The target is a type II toxin-antitoxin system HicA family toxin from Ignavibacteriota.

Target sequence: MSHRLSNVSLQVLRKYLQQCGCEYQRAKGGHEKWVKDGFTRPIVLQSHIDPVPERIVKQCLSLLGVSRKEFERALEEL

Starting minibinder sequence: QSIFEEVYEDLVNISPEELEEEYRQYKSPEEIREAAEYDEEDMRHILAEAVRRGIITEEEAEEHLRKFRERLAALQ

Computed backbone of the complex, before any changes:
């Protein structure tokens, strides 16, 4: 069974980031930042793009250190 | 392959058509410029990490960044 990172809604991703302990920061130009201690850089999302592009979801998981399986399981419990 | 390696490969292999399609969603030249600033910053960080991991050299990272900047300029 393939793990899908496409069609992740912006609202779902925001909820997941909060659950992971990330903090929201407003940024200019229709962007938002999510930060957490230990990140080498903030997660940057485009606040009006829904669903979130798959490449951006991958960037979130890479920074969080979360596998595809962990993410998929977390989404099922949301 | 690690999810970071996928992130790196997605960015360096994104086609001009794919990038243009993503940018078509923006409503104004100002939004496009701001998106390009964020995408360039993300590319710099990802390329720096790729160098730290030994995936590419600094010279290869600089060439990737140069090409990416040219593509962003074409969208603006």
């Amino acid at each position: 069974m393939s793990h899908r990172l496409s069609n992740v809604s912006l609202q779902v991703l925001r909820k997941y980031l909060q659950q992971c302990g990330c903090e929201y920061q407003r940024a200019k130009g229709g962007h938002e930042k999510w930060v957490k201690d230990g990140f080498t850089r903030p997660i940057v999302l485009q606040s009006h793009i829904d669903p979130v592009p798959e490449r951006i979801v991958k960037q979130c998981l890479s920074l969080l250190g979360v596998s595809r399986k962990e993410f998929e399981r977390a989404l099922e419990e949301l | 392959q690690s999810i970071f390696e996928e992130v790196y490969e997605d960015l360096v292999n994104i086609s001009p058509e794919e990038l243009e399609e993503e940018y078509r969603q923006y409503k104004s030249p100002e939004e496009i410029r701001e998106a390009a600033e964020y995408d360039e910053e993300d590319m710099r960080h990802i390329l720096a990490e790729a160098v730290r991991r030994g995936i590419i050299t600094e010279e290869e990272a600089e060439e990737h960044l140069r090409k990416f900047r040219e593509r962003l300029a074409a969208l603006q």

Every structure and every change in binding described here is a computer prediction, and none has been measured.

## Mutant 1

What does Glu6Asp/Glu22Ser/Glu31Asp/Glu37Ala do to the starting binder?

Predicted affinity is lower. In helix 1, Glu6 forms salt bridges with target Lys58 and Arg68, and the shorter Asp6 keeps only the one with Arg68. In helix 2, Ser22 gives up a bridge to target Arg55. In helix 3, Asp31 meets target Gly29, while Ala37 loses a faint contact with target Lys28. The lost charge pairs are a plausible cause, though no replacement is isolated. The starting design remains the parent sequence.

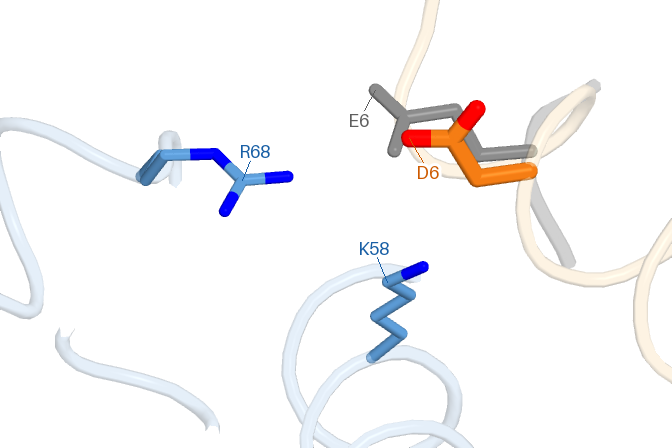
Glu6Asp, with the old side chain in gray, the new one in orange, and target Lys58 and Arg68 in blue. Only one of the repeated predictions is pictured each time, with dashes for its possible hydrogen bonds; a bond that most other predictions lack is treated as absent in the text.

## Mutant 2

How does Glu6Pro fare in helix 1?

Computed binding goes down sharply. The mutant cannot be placed reliably on the target, so its contacts are unknown. Proline has no charge to pair with target Lys58 and Arg68, and it lacks the backbone amide hydrogen that a helix uses for hydrogen bonding. Either loss could contribute.

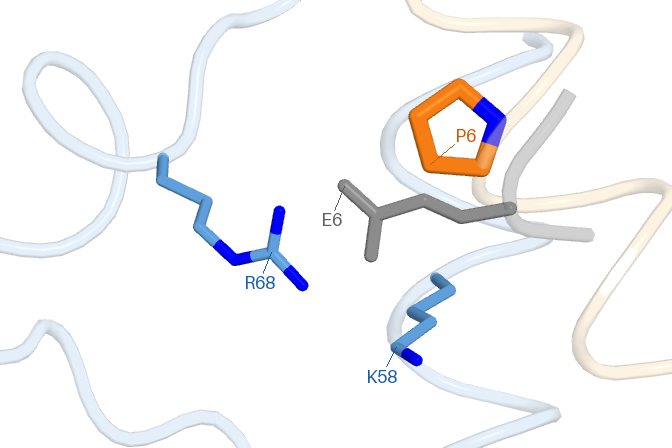
Glu6Pro laid onto the parent's pose, beside target Lys58 and Arg68.

## Mutant 3

What follows when Ala35Ile enlarges a side chain in helix 3?

The mutant is predicted to bind worse. Ala35 only grazes target His31, whereas Ile35 rests against target Gln46. The binder gains contacts elsewhere, but its Tyr26 loses a hydrogen bond to that same Gln46, and its Tyr38 and Ile46 leave target His31 and Arg41, respectively. The branched side chain may crowd a spot better suited to alanine.

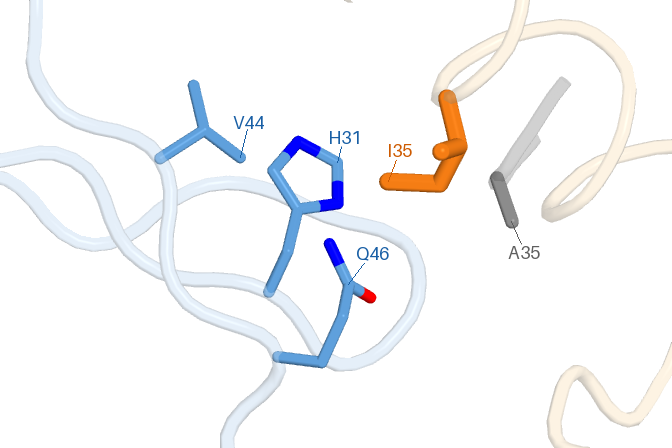
Ala35Ile with target His31, Val44 and Gln46.

## Mutant 4

What is the effect of Asp39Glu, also in helix 3?

Predicted affinity is higher. Asp39 hardly reaches target Arg55, but glutamate, with the same charge and one more methylene, forms a salt bridge with it. The binder's loop residue Ile14 also settles against that arginine. The extra reach probably accounts for the gain in this setting, and the mutant becomes the parent sequence.

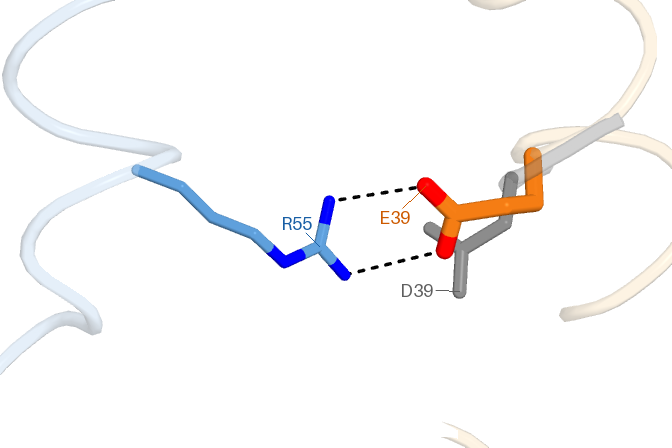
Asp39Glu beside target Arg55.

## Mutant 5

How does Tyr26Ser/Tyr38Asn/Glu39Tyr/Ile46Glu compare with the new parent sequence?

It is predicted to bind far more weakly. In the binder's loop, Tyr26 hydrogen-bonds to target His31 and Gln46 and lies against His48, all of which serine gives up. In helix 3, Tyr38 bonds to the backbone of target Lys28 and covers His31, Lys33 and Val44, while asparagine keeps only Val44. Tyr39 touches target Arg55 without a salt bridge, and Glu46 loses isoleucine's contacts with target Arg41 and Gln59. Removing the two interface rings is probably costly, but the blame cannot be divided.

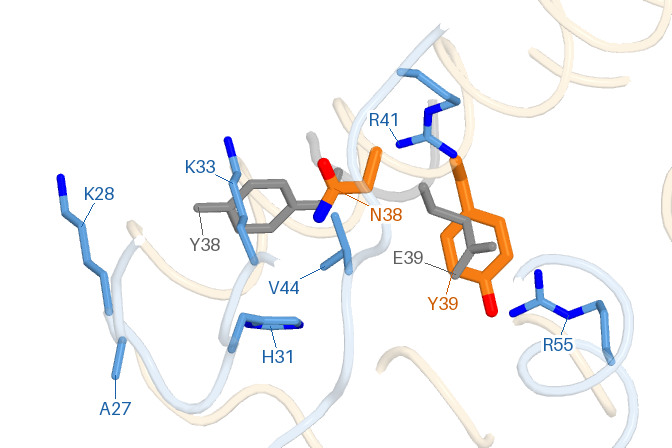
Tyr38Asn and Glu39Tyr among target residues including Lys28, His31, Lys33, Val44 and Arg55.

## Mutant 6

What does Val7Leu do in helix 1?

Computed binding goes down. Leu7 keeps valine's contacts with target Lys58 and Gln59 and extends to Arg55. Meanwhile, binder Asp10 and Ile14 stop resting against that arginine, and binder Tyr26 loses its packing with target His31. In this parent sequence, a larger residue seems to reach Arg55 at its neighbors' expense.

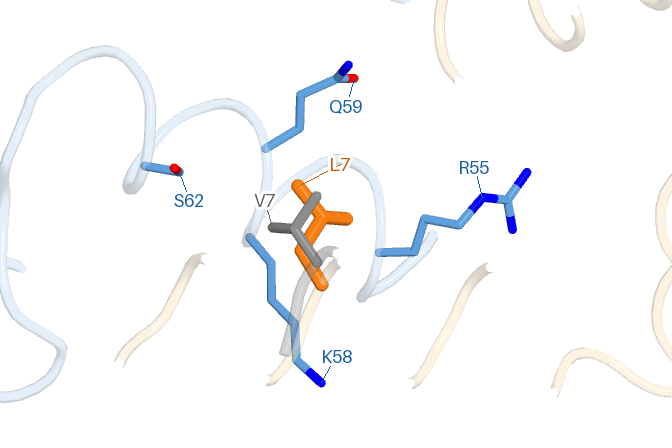
Val7Leu with target Arg55, Lys58, Gln59 and Ser62.

## Mutant 7

How does the binder respond to Phe4Leu in the same helix?

Predicted affinity is much lower. Both side chains merely brush target Ser62, and no contact is lost, so the interface does not explain the result. The phenylalanine ring may help hold the binder's own helices together.

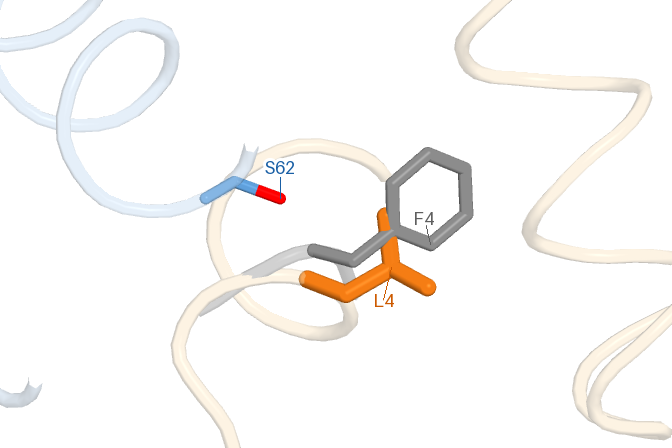
Phe4Leu near target Ser62.

## Mutant 8

What comes of Gln25His in helix 2?

Computed binding is about the same. Histidine stays against target Ile49 but loses glutamine's hydrogen bond to target His48. Elsewhere, binder Glu22 gains a bond to target Gln46, and binder Glu31 meets target Gly29. These changes may offset one another, and the parent sequence keeps Gln25.

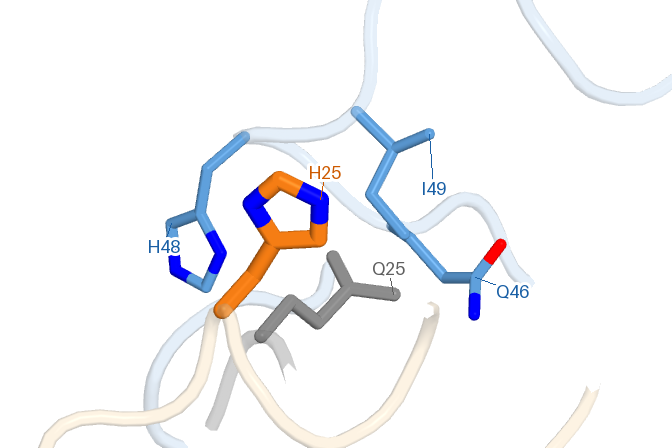
Gln25His with target Gln46, His48 and Ile49.

## Mutant 9

What happens with Ile3Asn, near the start of helix 1?

The mutant is predicted to bind far worse. Ile3 nestles among target Lys58, Leu61, Ser62 and Arg68. Of these, asparagine retains only Ser62, though it adds a hydrogen bond to the backbone of target Val66. Leucine and the carbon stems of lysine and arginine offer a greasy surface, which likely suits isoleucine much more than a polar amide.

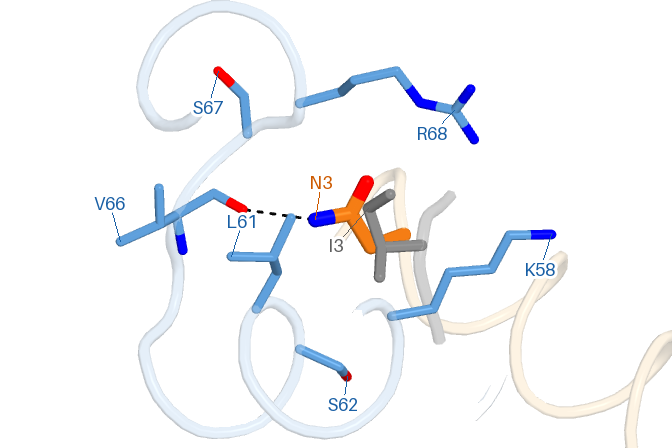
Ile3Asn with target Lys58, Leu61, Ser62, Val66, Ser67 and Arg68.

## Mutant 10

Where does Leu11Glu, which adds a charge to helix 1, leave the design?

It is far inferior by the score. Leu11 scarcely meets target Arg55, whereas Glu11 forms a salt bridge with it and a hydrogen bond to target Gln59. Binder Ile46 loses contact with target Arg41, but that hardly explains so large a drop. Leucine may support the binder's core, or stripping water from the carboxylate may cost more than the new bonds repay.

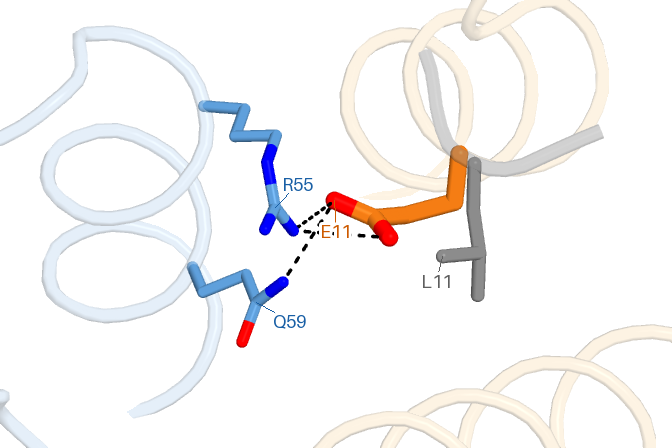
Leu11Glu beside target Arg55 and Gln59.

## Mutant 11

What results when Asp42Gly removes a side chain from helix 3?

Predicted affinity is essentially unchanged. The salt bridge from Asp42 to target Arg41 disappears, but binder Tyr38 picks up hydrogen bonds to that arginine. Binder Tyr26 also shifts its packing from target His31 and His48 to Gln46. The bridge appears dispensable, perhaps because Arg41 finds another partner. The replacement is not carried forward.

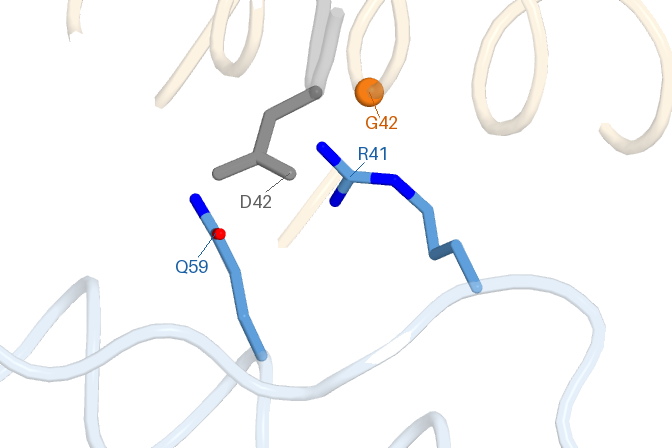
Asp42Gly with target Arg41 and Gln59.

## Mutant 12

How does Gln25Pro/Glu34Asp/Tyr38Leu/Glu39Lys perform?

It is roughly level with the parent sequence by the score. Pro25 in helix 2 lets go of target His48 and Ile49. In helix 3, Asp34 only skims target Lys28 and Gly29, Leu38 retains just target His31, and Lys39 puts a positive charge beside target Arg55 in place of a salt bridge. These contacts suggest a loss and do not explain the tie. The parent sequence stays as it is.

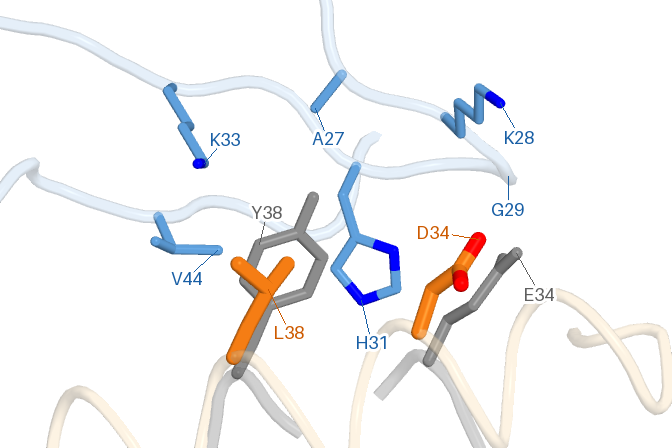
Tyr38Leu and Glu34Asp with target residues including Lys28, Gly29, His31, Lys33 and Val44.

## Mutant 13

What does Glu34Ile do in helix 3?

The mutant is predicted to bind more tightly. Glu34 lies along target Lys28 and hydrogen-bonds to the backbone of Gly29, while Ile34 gives up the bond and sits against both. Binder Glu22 gains contacts with target Gln46 and Ile49, and binder Glu31 with Gly29, although binder Ile46 leaves target Arg41. A nonpolar side chain may fit the lysine stem and adjoining glycine better. Ile34 joins Glu39 in the parent sequence.

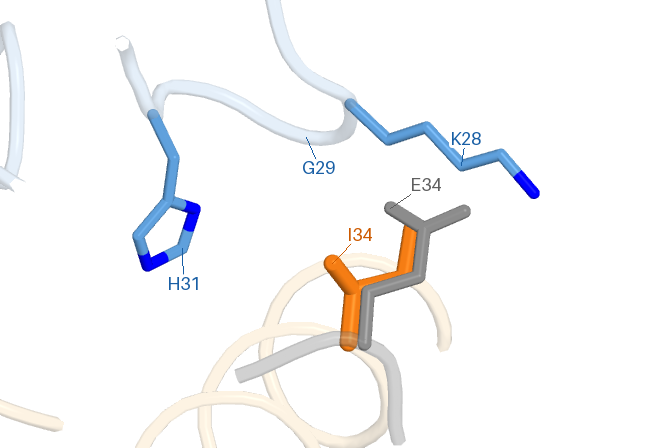
Glu34Ile with target Lys28, Gly29 and His31.

## Mutant 14

What happens when Val7Phe puts an aromatic ring in helix 1?

Computed binding goes down steeply. Like leucine, phenylalanine adds target Arg55 to the contacts with Lys58 and Gln59. Binder Ile14 loses Arg55, binder Ile46 loses Gln59, and binder Asp10 ends up near the like-charged target Glu54. Despite a new hydrogen bond from binder Asp42 to Gln59, the ring seems to fit poorly among these neighbors.

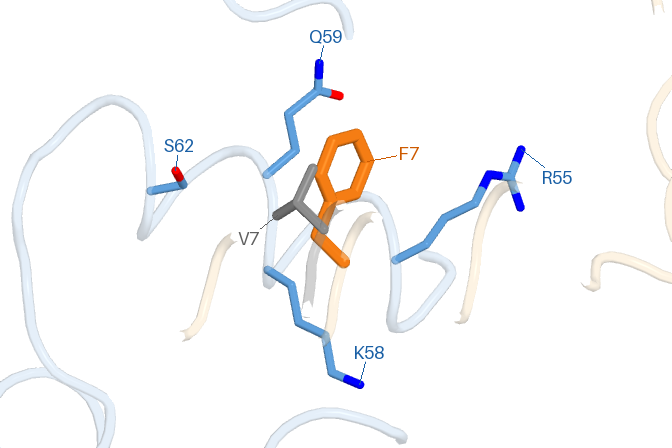
Val7Phe with target Arg55, Lys58, Gln59 and Ser62.

## Mutant 15

How does Asp10Glu, which lengthens an acid in helix 1, turn out?

Predicted affinity is lower. Glu10 preserves the salt bridge with target Lys58 but no longer leans on target Arg55. Binder Ile14 also loses that arginine, and binder Glu22 loses target Gln46 and Ile49. Gains elsewhere, at target Thr40, Arg41 and Ser67, apparently do not compensate. Since aspartate already reaches its partner, added length may only unsettle the surroundings.

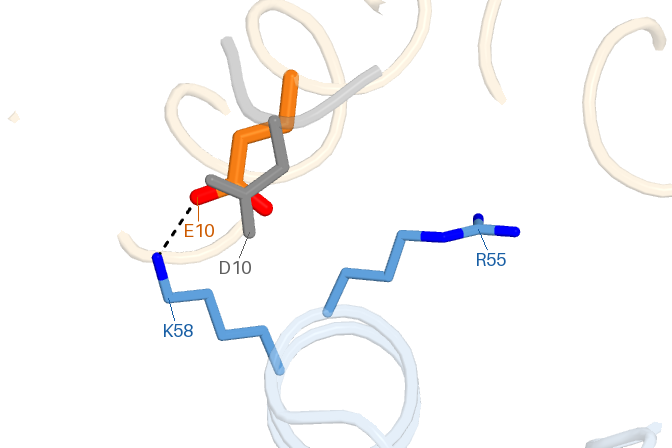
Asp10Glu beside target Arg55 and Lys58.

## Mutant 16

What is the outcome of Val7Phe/Glu18Arg/Asp42Asn/Ile46Thr, spread over all three helices?

This mutant is predicted to bind better, and all four replacements enter the parent sequence. Phe7 again spans target Arg55, Lys58 and Gln59. Asn42 exchanges the salt bridge with target Arg41 for hydrogen bonds to both Arg41 and Gln59, while Thr46 touches Gln59 more lightly than isoleucine does. Like charges also approach: binder Arg18 nears target Arg55, and binder Asp10 nears target Glu54.

Because Val7Phe alone is strongly unfavorable, its companions must make the difference. Perhaps the smaller Thr46 leaves room around Gln59 while Asn42 holds it in place, but none of the three is tested alone.

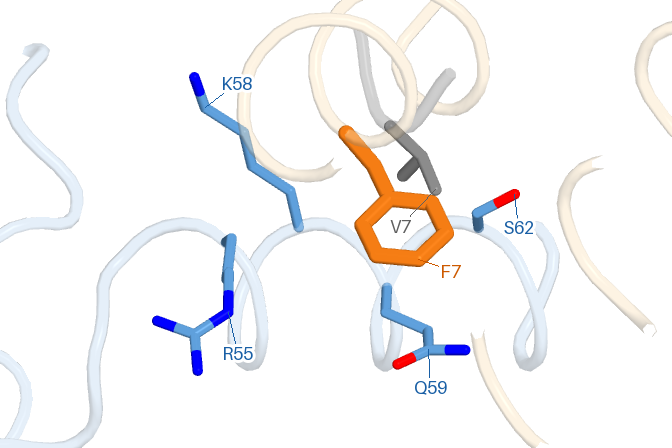
Val7Phe in the combined mutant, with target Arg55, Lys58, Gln59 and Ser62.

## Mutant 17

How does Phe7Leu/Glu31Asp/Glu37Asp/Glu41Phe compare with this parent sequence?

It is inferior by the score. Leu7 touches the same target residues as Phe7. In helix 3, Asp31 stays on target Gly29, Asp37 loses a slight contact with target Lys28, and Phe41 lies against target Arg41 and Pro42, where glutamate makes little contact. Binder Asn42 loses its packing with Arg41 and its bond to target Gln59, which binder Thr46 takes over. The disturbance at Asn42 or the smaller residue at position 7 could be responsible.

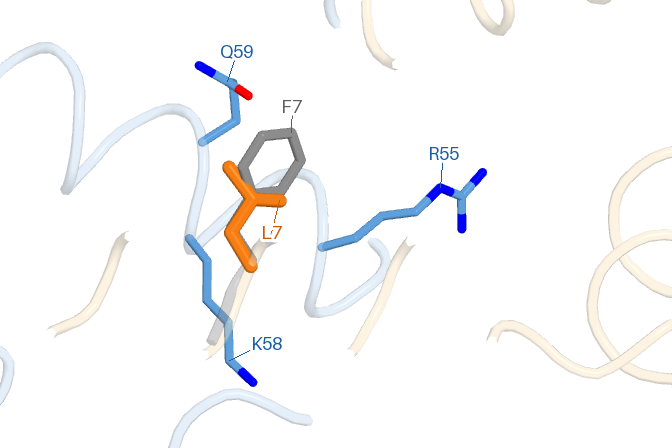
Phe7Leu with target Arg55, Lys58 and Gln59.

## Mutant 18

What about Phe7Leu/Arg18Lys/Gln25His/Ile32Val?

The mutant is predicted to bind more weakly. Leu7 keeps phenylalanine's partners, Lys18 withdraws from target Arg55, and His25 settles against target His48. Position 32 has no lasting contact with the target either way. As in the previous mutant, packing is lost between binder Asp10 and target Arg55 and between binder Asn42 and target Arg41. The shared Phe7Leu is the natural suspect, although neither mutant isolates it.

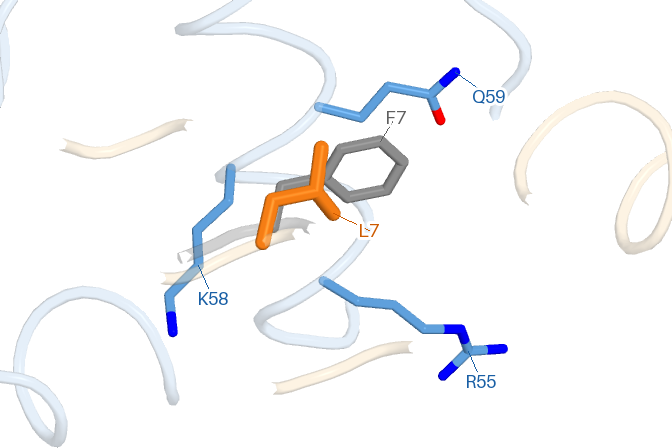
Phe7Leu in this combination, beside target Arg55, Lys58 and Gln59.

## Mutant 19

What does Ile14Trp do in the loop after helix 1?

Computed binding goes down. Tryptophan rests against target Arg55 just as isoleucine does, and binder Gln25 gains contact with target Ile49, so the contacts offer no clear reason. The bulky ring may be awkward for the loop to accommodate. Ile14 stays.

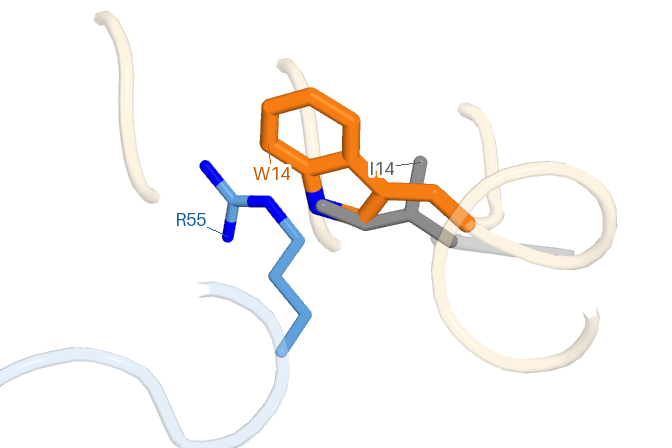
Ile14Trp beside target Arg55.

## What the predictions favor

The best design overall is mutant 16, which carries Val7Phe/Glu18Arg/Glu34Ile/Asp39Glu/Asp42Asn/Ile46Thr relative to the start. Its predicted affinity is far higher than the starting binder's, and its interface is modelled with confidence.

Final sequence: QSIFEEFYEDLVNISPERLEEEYRQYKSPEEIRIAAEYEEENMRHTLAEAVRRGIITEEEAEEHLRKFRERLAALQ

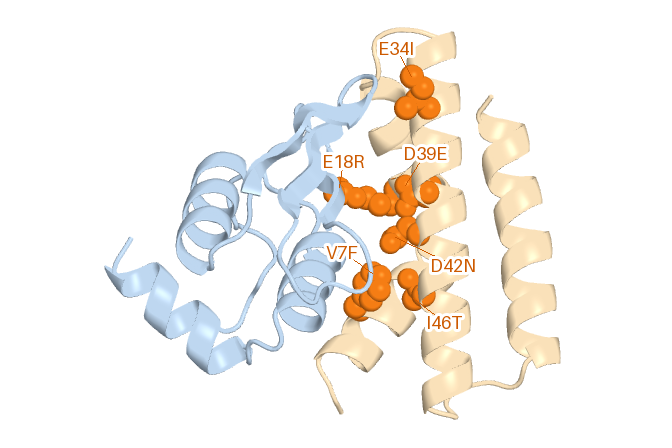
The final complex, with the target in pale blue, the binder in pale orange, and side chains that differ from the start as orange spheres.

Against the target's helical, positively charged patch, the predictions favor nonpolar side chains flanked by acids of suitable length. Binder Ile3 covers target Lys58, Leu61 and Ser62. Binder Glu6 pairs with target Lys58 and Arg68, and the shorter Asp10 also pairs with Lys58. Target Arg55 takes salt bridges from binder Glu22 and Glu39, with Ile14 alongside. Binder position 7 depends on its neighbors: valine beats larger residues in the earlier backgrounds, while phenylalanine is favored together with Arg18, Asn42 and Thr46, with the Asn42 amide linking target Arg41 and Gln59.

Across the target's strands and loops, the favored binder has a nonpolar Ile34 against target Lys28 and a small Ala35. It keeps Tyr26 and Tyr38 around target His31, though the evidence for them comes from combined replacements, and one such mutant loses both Tyr38 and Glu39 at no clear cost. Binder positions 25 and 42 tolerate some variety.

The predictions argue against proline at binder position 6, polar residues in place of Ile3 or Leu11, shrinking Phe4, and added bulk at positions 14 or 35. They favor keeping hydrophobic residues that may support the binder's fold, even where a replacement offers a new salt bridge to the target.